User: A glutamate in a histidine-flanked HExxH motif marks this site on the IrrE N-terminal-like domain-containing protein from Bacillales.
Target: MPNEIKVGGMIYSVVEKEAVIIDDDRNHAGKCNYTECQIELLSSLNPLRKEQTFFHELTHAILYEAGYMYDEHDEDLVDRFAIVAHQVFKDNWSNDVAVDVTMTYGGEEVSRKVHVTGSRL
Starting antibody Fv: VH: QVQLQQSGAEVKKPGESLKISCKGSGYSFTSYYIGWVRQMPGKGLEWMGIIDPSNSKTRYSPSFQGQVTISADKSISTAYMQWSSLKASDTAMYYCARVGARYSEESSGSSFGLFSIWGQGTMVTVSS VL: DIQMTQSPSTLSASVGDRVTITCRASQSNFYFVAWYQQKPGKAPKLLIYQAFFLQSGVPSRFSGSESGTEFTLTISSLQPDDFATYYCQQKLFFSYTFGQGTKLEIK

Modelled complex:
Amino acid sequence: MPNEIKVGGMIYSVVEKEAVIIDDDRNHAGKCNYTECQIELLSSLNPLRKEQTFFHELTHAILYEAGYMYDEHDEDLVDRFAIVAHQVFKDNWSNDVAVDVTMTYGGEEVSRKVHVTGSRL
Amino acid sequence: QVQLQQSGAEVKKPGESLKISCKGSGYSFTSYYIGWVRQMPGKGLEWMGIIDPSNSKTRYSPSFQGQVTISADKSISTAYMQWSSLKASDTAMYYCARVGARYSEESSGSSFGLFSIWGQGTMVTVSS
Amino acid sequence: DIQMTQSPSTLSASVGDRVTITCRASQSNFYFVAWYQQKPGKAPKLLIYQAFFLQSGVPSRFSGSESGTEFTLTISSLQPDDFATYYCQQKLFFSYTFGQGTKLEIK
């Protein structure tokens, strides 16, 4: 999992927690907090379910930053979209070096995004 | 203090209509889905459908699509199930349950889809 | 269309016994699995979610496990209060399928 993700000009931190709580309810795999710009993932999820949950919360973040209020997100659409979006990402961008966090030299961060486009777009 | 209060037991004849209710209290009613579960006498649990009370969007189990109508009135924190024409085979216990939070004022999330809070049940008896 | 097959349908055991109840899903993908307890005349009660996490207030003698499409509920030392019917449930999207149930009878 990345430790942050840029969504529409906002930077969301990505953190793992022992419990994910919404409205005092602990029965959640993940959470997207729009005020704090934070995606929470339940730390005890198996790795594949954690990735799937990340895409679910990322879909919420995308919808919010696109101007949809938290109560306008259709959860069935989000679930279905996120599952397919996760697979699209895995199948087509698994060799994308743009997910590299590059080293800092002399206080300057150097990063590079390389697209491998042999089978898509 | 979170609870779901269901309407009382019903005794009906085949062909009659019926609407039963499930009132939520002690929580933000529109922030949670409400699910309905049937239990026929001596049988197991069968999920029937789910409603988002904020927009009244419903999803039905394939076995119950077209058989019942699930609705909600968010102004009084109440969900409903109704039959237009009861059958003897509708004799069962009907539960409503709260299904994990979908959001708060500042966040949205992925629920495990747990039926975490249950109403006490409404017994519906349909006989001649 | 996803189905849960729960076994056994009835299980007789004595206080202190270790008991195991099994559910099998017809397919293995992106499932959330939960276990519920129901006593006669009462609404069901959530015990375990995500196959092995205990709901708040559930005694530690209850545990769950998952292997592929097979899910188990185990009671390590049966107590008189554990006489009930147990249901597994899976969630995929807005599909919530219950197993047939296992009636646990105290000898």
């Amino acid at each position: 999992m990345p430790n942050e993700i840029k969504v529409g000009g906002m930077i969301y931190s990505v953190v793992e927690k022992e419990a994910v709580i919404i409205d005092d309810d602990r029965n959640h795999a993940g959470k997207c907090n729009y005020t704090e710009c934070q995606i929470e993932l339940l730390s005890s999820l198996n790795p594949l379910r954690k990735e799937q949950t990340f895409f679910h919360e990322l879909t919420h973040a995308i919808l919010y930053e696109a101007g949809y209020m938290y109560d306008e997100h259709d959860e069935d659409l989000v679930d279905r979209f996120a599952i397919v979006a996760h697979q699209v990402f895995k199948d087509n961008w698994s060799n994308d070096v743009a997910v590299d966090v590059t080293m800092t030299y002399g206080g300057e961060e150097v990063s590079r995004k390389v697209h491998v486009t042999g089978s898509r777009l | 203090q979170v609870q779901l209060q269901q309407s009382g037991a019903e005794v009906k004849k085949p062909g009659e209509s019926l609407k039963i209710s499930c009132k939520g209290s002690g929580y933000s009613f529109t922030s949670y889905y409400i699910g309905w579960v049937r239990q026929m006498p001596g049988k197991g649990l069968e999920w029937m459908g789910i409603i988002d009370p904020s927009n009244s969007k419903t999803r039905y189990s394939p076995s119950f699509q077209g058989q019942v109508t699930i609705s909600a009135d968010k102004s009084i924190s109440t969900a409903y199930m109704q039959w237009s024409s009861l059958k003897a085979s509708d004799t069962a216990m009907y539960y409503c349950a709260r299904v994990g939070a979908r959001y708060s004022e500042e966040s949205s999330g992925s629920s495990f889809g747990l039926f975490s809070i249950w109403g006490q049940g409404t017994m519906v008896t349909v006989s001649s | 269309d996803i189905q849960m097959t729960q076994s056994p349908s009835t299980l007789s055991a004595s206080v202190g016994d270790r008991v195991t109840i099994t559910c099998r899903a017809s397919q293995s993908n992106f499932y959330f699995v939960a276990w519920y307890q129901q006593k006669p005349g009462k609404a069901p009660k959530l015990l375990i979610y995500q196959a092995f996490f205990l709901q708040s207030g559930v005694p530690s003698r209850f545990s769950g496990s998952e292997s592929g499409t097979e899910f188990t509920l185990t009671i390590s030392s049966l107590q008189p209060d554990d006489f009930a019917t147990y249901y597994c449930q899976q969630k995929l999207f807005f599909s919530y399928t219950f197993g047939q149930g296992t009636k646990l009878e105290i000898k």
How are mutants judged?

Model: Structures and binding outcomes are all computed, not measured. Each mutant is compared with the reference, the best design so far. H: and L: mark heavy and light chains, numbered sequentially; unprefixed residues are the target's.

User: Tell me what tyrosine in place of H:Ser110 does to affinity.

Model: It raises predicted affinity and becomes the reference. This CDR-H3 position keeps its backbone bonds to Ala29, Gly30 and the motif's Glu57. Serine's side-chain bonds go, but tyrosine lies against Thr53 and His56 and hydrogen-bonds to Gln52 and Asp79, apparently filling space serine cannot.

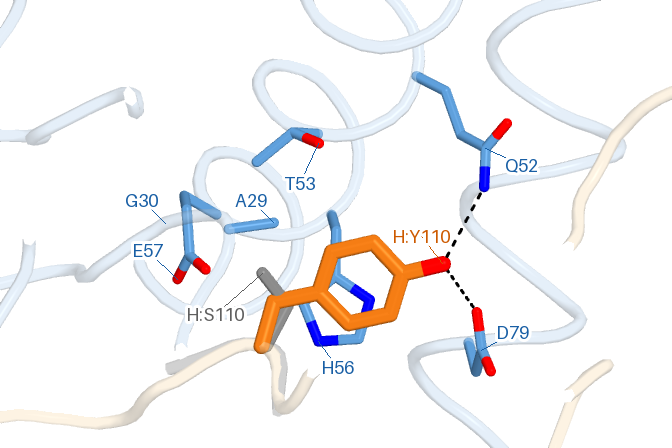
Tyrosine in place of H:Ser110 near Gln52, His56 and Asp79, with the old side chain gray, the new orange and the target blue. Here and below, any dashes link polar atoms that lie close in one sampled model; a bond that most other predictions lack is treated as absent in the text.

User: Label asparagine in place of H:Ser108 as gain, loss or neutral.

Model: A predicted gain, carried forward. Contacts with Cys32, Tyr34 and His60 persist, while the longer amide adds hydrogen bonds to His73 and the Tyr70 backbone, plausibly tying this aromatic cluster to CDR-H3.

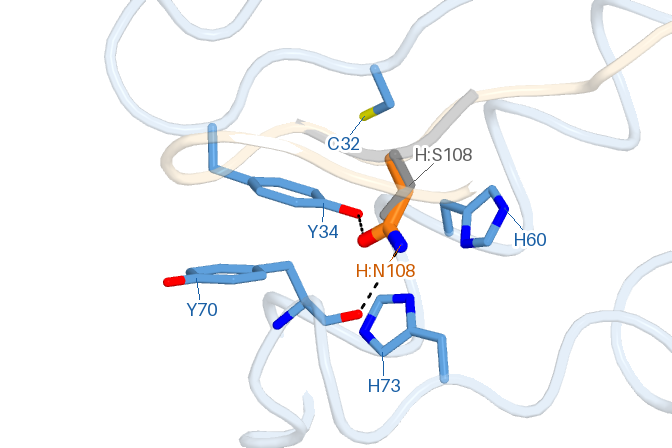
Asparagine in place of H:Ser108, with Tyr34, His60, Tyr70 and His73.

User: Is a mutant with histidine in place of L:Phe30, tyrosine in place of both L:Phe53 and L:Phe93, and serine in place of L:Phe94 a stronger or weaker candidate?

Model: Stronger, the predictions suggest, and all are kept. Hydrogen bonds appear where the phenylalanines offered only packing: L:Tyr53 to Ser44, and the backbones of L:His30, L:Tyr93 and L:Ser94 to Gln52, Asp79 and Asp76 respectively. These polar surroundings may suit less greasy residues, though no replacement earns individual credit.

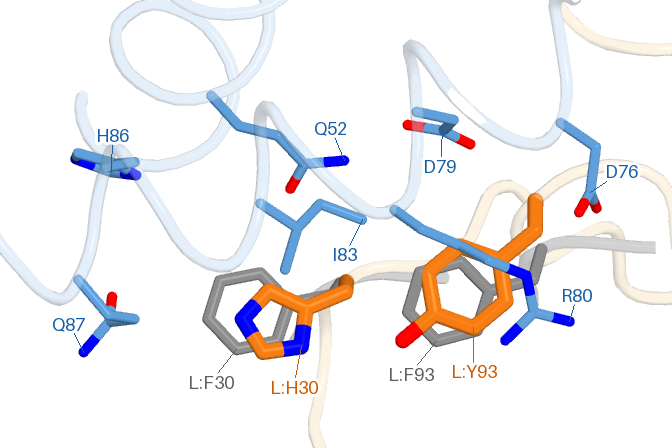
Tyrosine in place of L:Phe93 and histidine in place of L:Phe30, with Gln52, Asp79, Arg80 and Ile83.

User: Would histidine in place of H:Tyr32, asparagine in place of H:Lys57, and tyrosine in place of both H:Gly109 and H:Phe112 bind weaker or stronger?

Model: Weaker, by prediction, so the reference stands. H:His32 bonds to Asp25, and H:Tyr109 settles against Ile22, His28 and Lys31. However, H:Tyr112 loses Leu45, perhaps because a hydroxyl suits that leucine patch poorly. Position H:57 also surrenders its Asp74 salt bridge, although H:Arg59 takes it over.

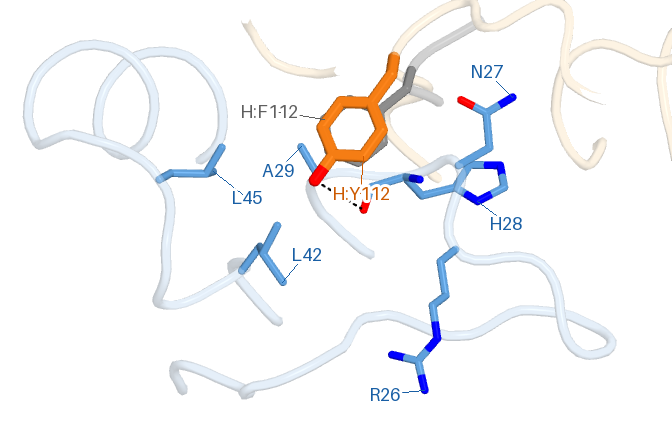
Tyrosine in place of H:Phe112, with His28, Leu42 and Leu45.

User: What would you anticipate from lysine in place of H:Tyr32, leucine in place of H:Ser104 and asparagine in place of H:Tyr110?

Model: A steep predicted decline. The first two leave their contacts much as before. H:Asn110 keeps the backbone bonds but no longer reaches Gln52, Thr53 or Asp79. That lost reach is the likeliest cause, consistent with tyrosine's advantage over serine.

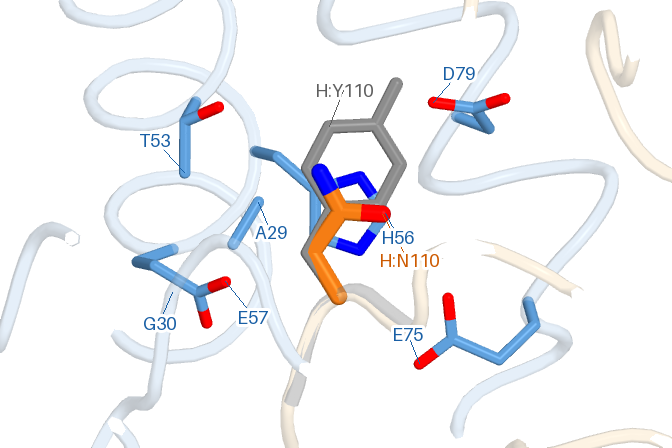
Asparagine in place of H:Tyr110, with Thr53, His56 and Asp79.

User: Report the expected outcome of glycine in place of H:Arg102, alanine in place of H:Ser116 and phenylalanine in place of L:Tyr31.

Model: Likely comparable to the reference, which stays. H:Arg102 only grazes the target, H:Ser116 has no lasting contact, and L:31 binds Arg49 through its backbone with either ring.

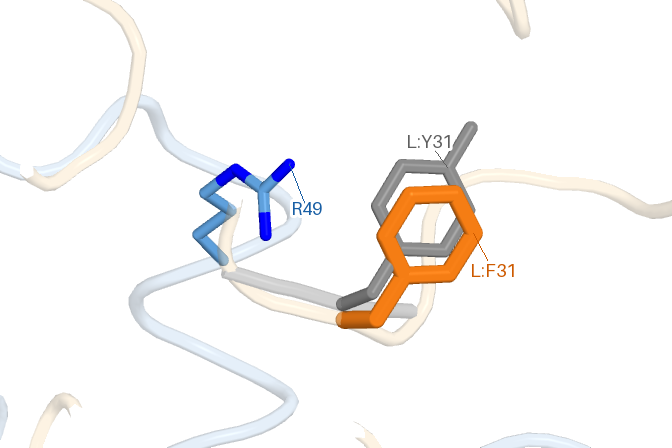
Phenylalanine in place of L:Tyr31, beside Arg49.

User: Tell me what arginine in place of L:Ser94 does to affinity.

Model: It sharply lowers predicted affinity. Arginine forms a salt bridge with Asp76, but the backbone bond to that residue disappears, as do those from L:Tyr93 to Asp79 and L:His30 to Gln52. Its bulk may unseat the light chain, outweighing the charge match.

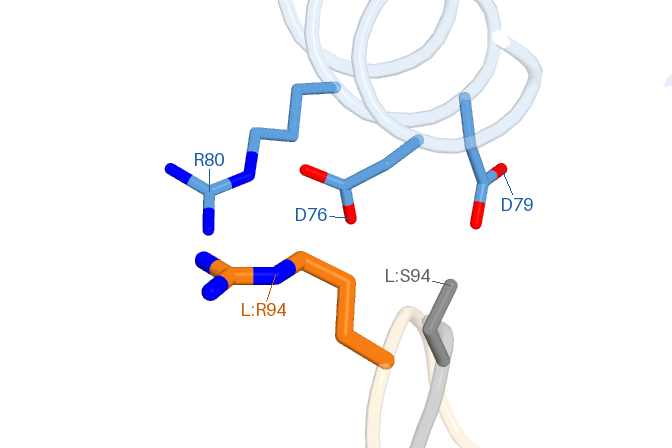
Arginine in place of L:Ser94 near Asp76, Asp79 and Arg80, with the old binder overlaid on the new pose.

User: Label phenylalanine in place of L:Tyr31, alone, as gain, loss or neutral.

Model: Neutral in the predictions, and not adopted. The backbone bond to Arg49 survives, so this CDR-L1 hydroxyl seems dispensable.

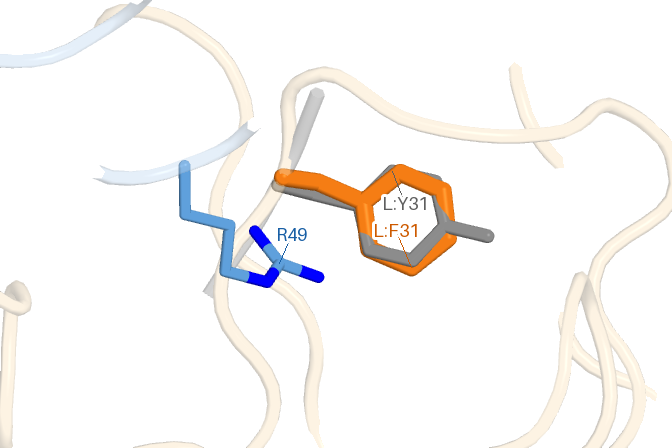
Phenylalanine in place of L:Tyr31, with Arg49.

User: Do arginine in place of H:Ser31, glycine in place of H:Ala101 and isoleucine in place of L:Ser95 make a stronger or weaker candidate?

Model: Stronger, as modelled, and this becomes the reference. In CDR-H1, H:Arg31 forms a salt bridge with Asp23, which serine only brushes. H:Gly101 keeps the Asp25 backbone bond but loses His28, and L:Ile95 just skims Arg80. Elsewhere, H:Arg59 takes over Asp74 from H:Lys57, and L:Lys91 loses Asp79. Positive charge beside the acidic loop plausibly helps, but its effect isn't isolated.

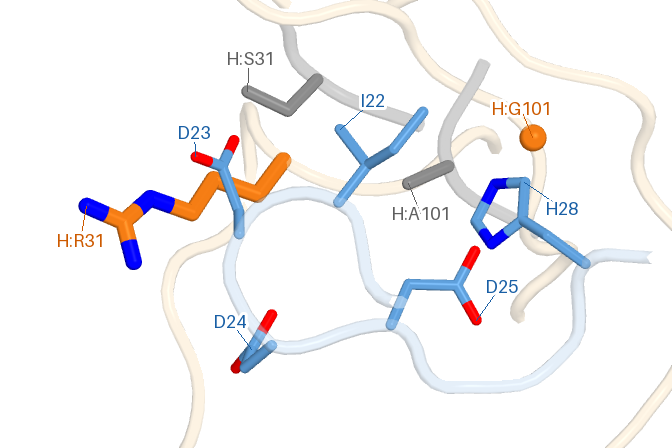
Glycine in place of H:Ala101 and arginine in place of H:Ser31, with Asp23, Asp25 and His28.

User: Would serine in place of both H:Asn108 and L:Asn29, with glycine in place of L:Ser94, bind weaker or stronger?

Model: Much weaker, by prediction. H:Ser108 gives up Tyr70 and His73, undoing the earlier gain, while L:Gly94 loses its hold on Asp76. L:Asn29 has little contact to lose, so the other two are likelier causes.

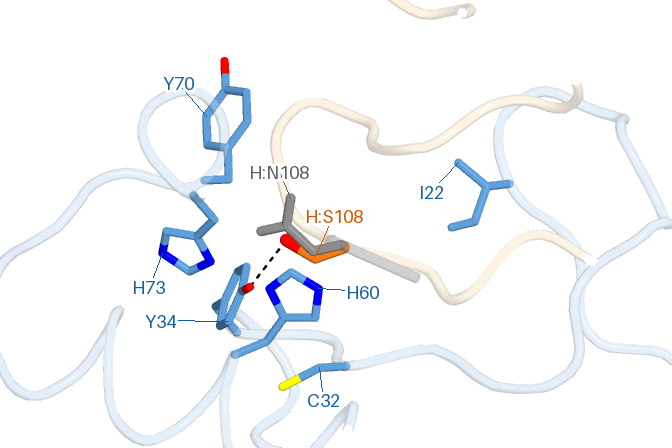
Serine in place of H:Asn108, with Tyr34, Tyr70 and His73.

User: What would you anticipate from serine in place of H:Gly100, glutamine in place of H:Glu106, proline in place of H:Gly109 and histidine in place of H:Phe112?

Model: A large predicted decline. The serine and glutamine change little locally, but H:His112 loses Leu42 and Leu45. Proline meets Ile22 and His28 while its neighbors loosen, H:Asn108 from His73 and H:Tyr110 from Asp79. Loop strain and lost hydrophobic contact could both contribute.

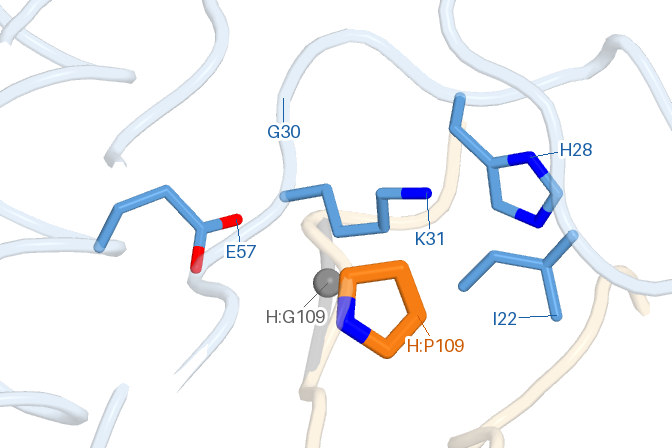
Proline in place of H:Gly109, with Ile22 and His28.

User: Report the expected outcome of lysine in place of H:Asn108.

Model: Likely severely impaired relative to the reference. Lysine keeps the Cys32 backbone bond and rests against Tyr34 and His60, but the hydrogen bonds to Tyr34, Tyr70 and His73 vanish. A long, charged chain seems a poor substitute for the compact amide.

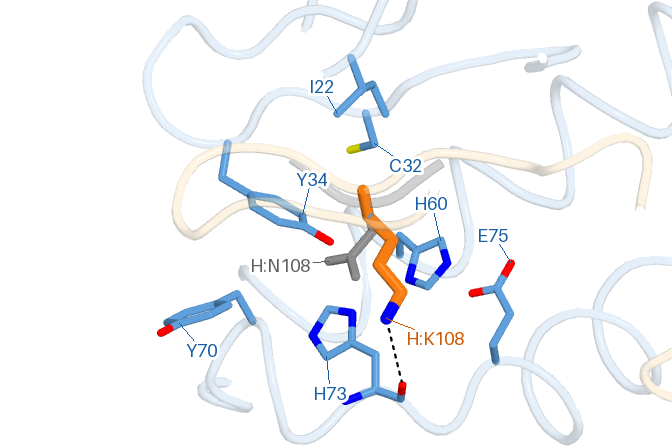
Lysine in place of H:Asn108, with Tyr34, His60, Tyr70 and His73.

User: Tell me what glutamine in place of L:Tyr93 does to affinity.

Model: It greatly lowers predicted affinity. Tyrosine in CDR-L3 spans Asp79, Arg80 and Ile83; glutamine retains only Ile83. H:Tyr110 and L:His30 also lose their bonds to Gln52, suggesting that the ring steadies both chains. A new salt bridge from H:Arg102 to Asp23 doesn't compensate.

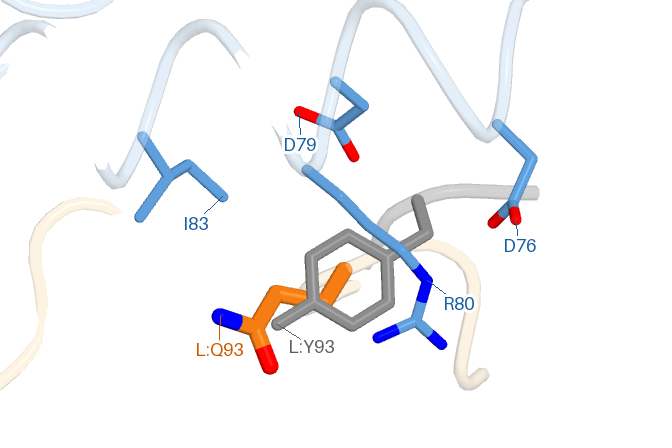
Glutamine in place of L:Tyr93, with Asp79, Arg80 and Ile83.

User: Label arginine in place of H:Gly100, glutamine in place of H:Ser107 and glutamate in place of L:Tyr93 as gain, loss or neutral.

Model: A large predicted loss. H:Arg100 pairs with Asp23, H:Gln107 hydrogen-bonds to Lys31 and Asn33, and L:Glu93 pairs with Arg80. Yet L:93 loses Asp79 and Ile83, and H:Arg59 loses its Asp74 bridge. Removing the ring is the main suspect, given the previous mutant.

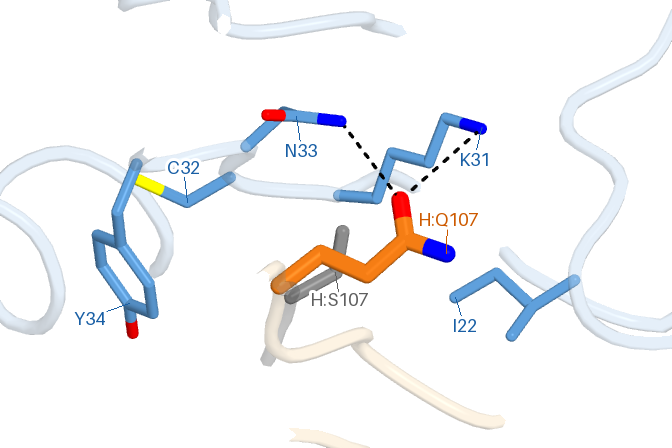
Glutamine in place of H:Ser107, with Ile22, Lys31 and Asn33.

User: Which design is best overall, and what does this target want?

Model: The reference that adds H:Arg31, H:Gly101 and L:Ile95 to the first three mutants' replacements is best, with a confidently modelled interface and far better predicted binding than the start.
Final design: VH: QVQLQQSGAEVKKPGESLKISCKGSGYSFTRYYIGWVRQMPGKGLEWMGIIDPSNSKTRYSPSFQGQVTISADKSISTAYMQWSSLKASDTAMYYCARVGGRYSEESNGYSFGLFSIWGQGTMVTVSS VL: DIQMTQSPSTLSASVGDRVTITCRASQSNHYFVAWYQQKPGKAPKLLIYQAFYLQSGVPSRFSGSESGTEFTLTISSLQPDDFATYYCQQKLYSIYTFGQGTKLEIK

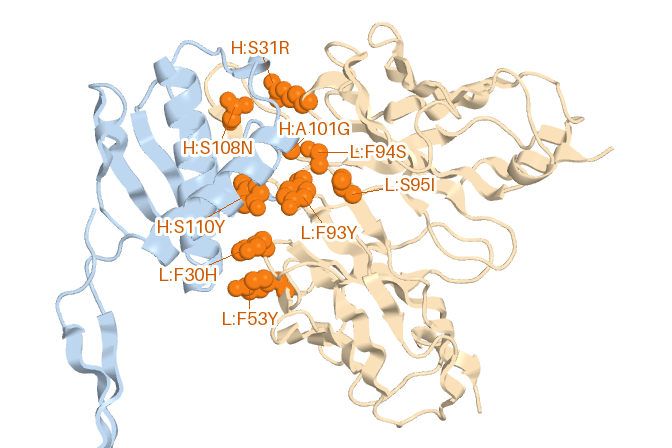
The final complex, with the target pale blue, the binder pale orange and side chains differing from the start as orange spheres.

The predictions favor a CDR-H3 whose backbone pairs with the target from Asn27 to Tyr34. It needs tyrosine at H:110 to reach Gln52 and Asp79, and asparagine at H:108 to link Tyr34, Tyr70 and His73. On the light chain, they favor an aromatic ring at L:93 across Arg80 and Ile83, and a small serine at L:94 beside Asp76.

Grouped replacements suggest, less firmly, keeping phenylalanine at H:112 against the leucines, glycine at H:109, and arginine at H:31 facing Asp23. They also favor avoiding long, charged residues at H:108 and L:94, and any new salt bridge that costs ring packing or backbone hydrogen bonds.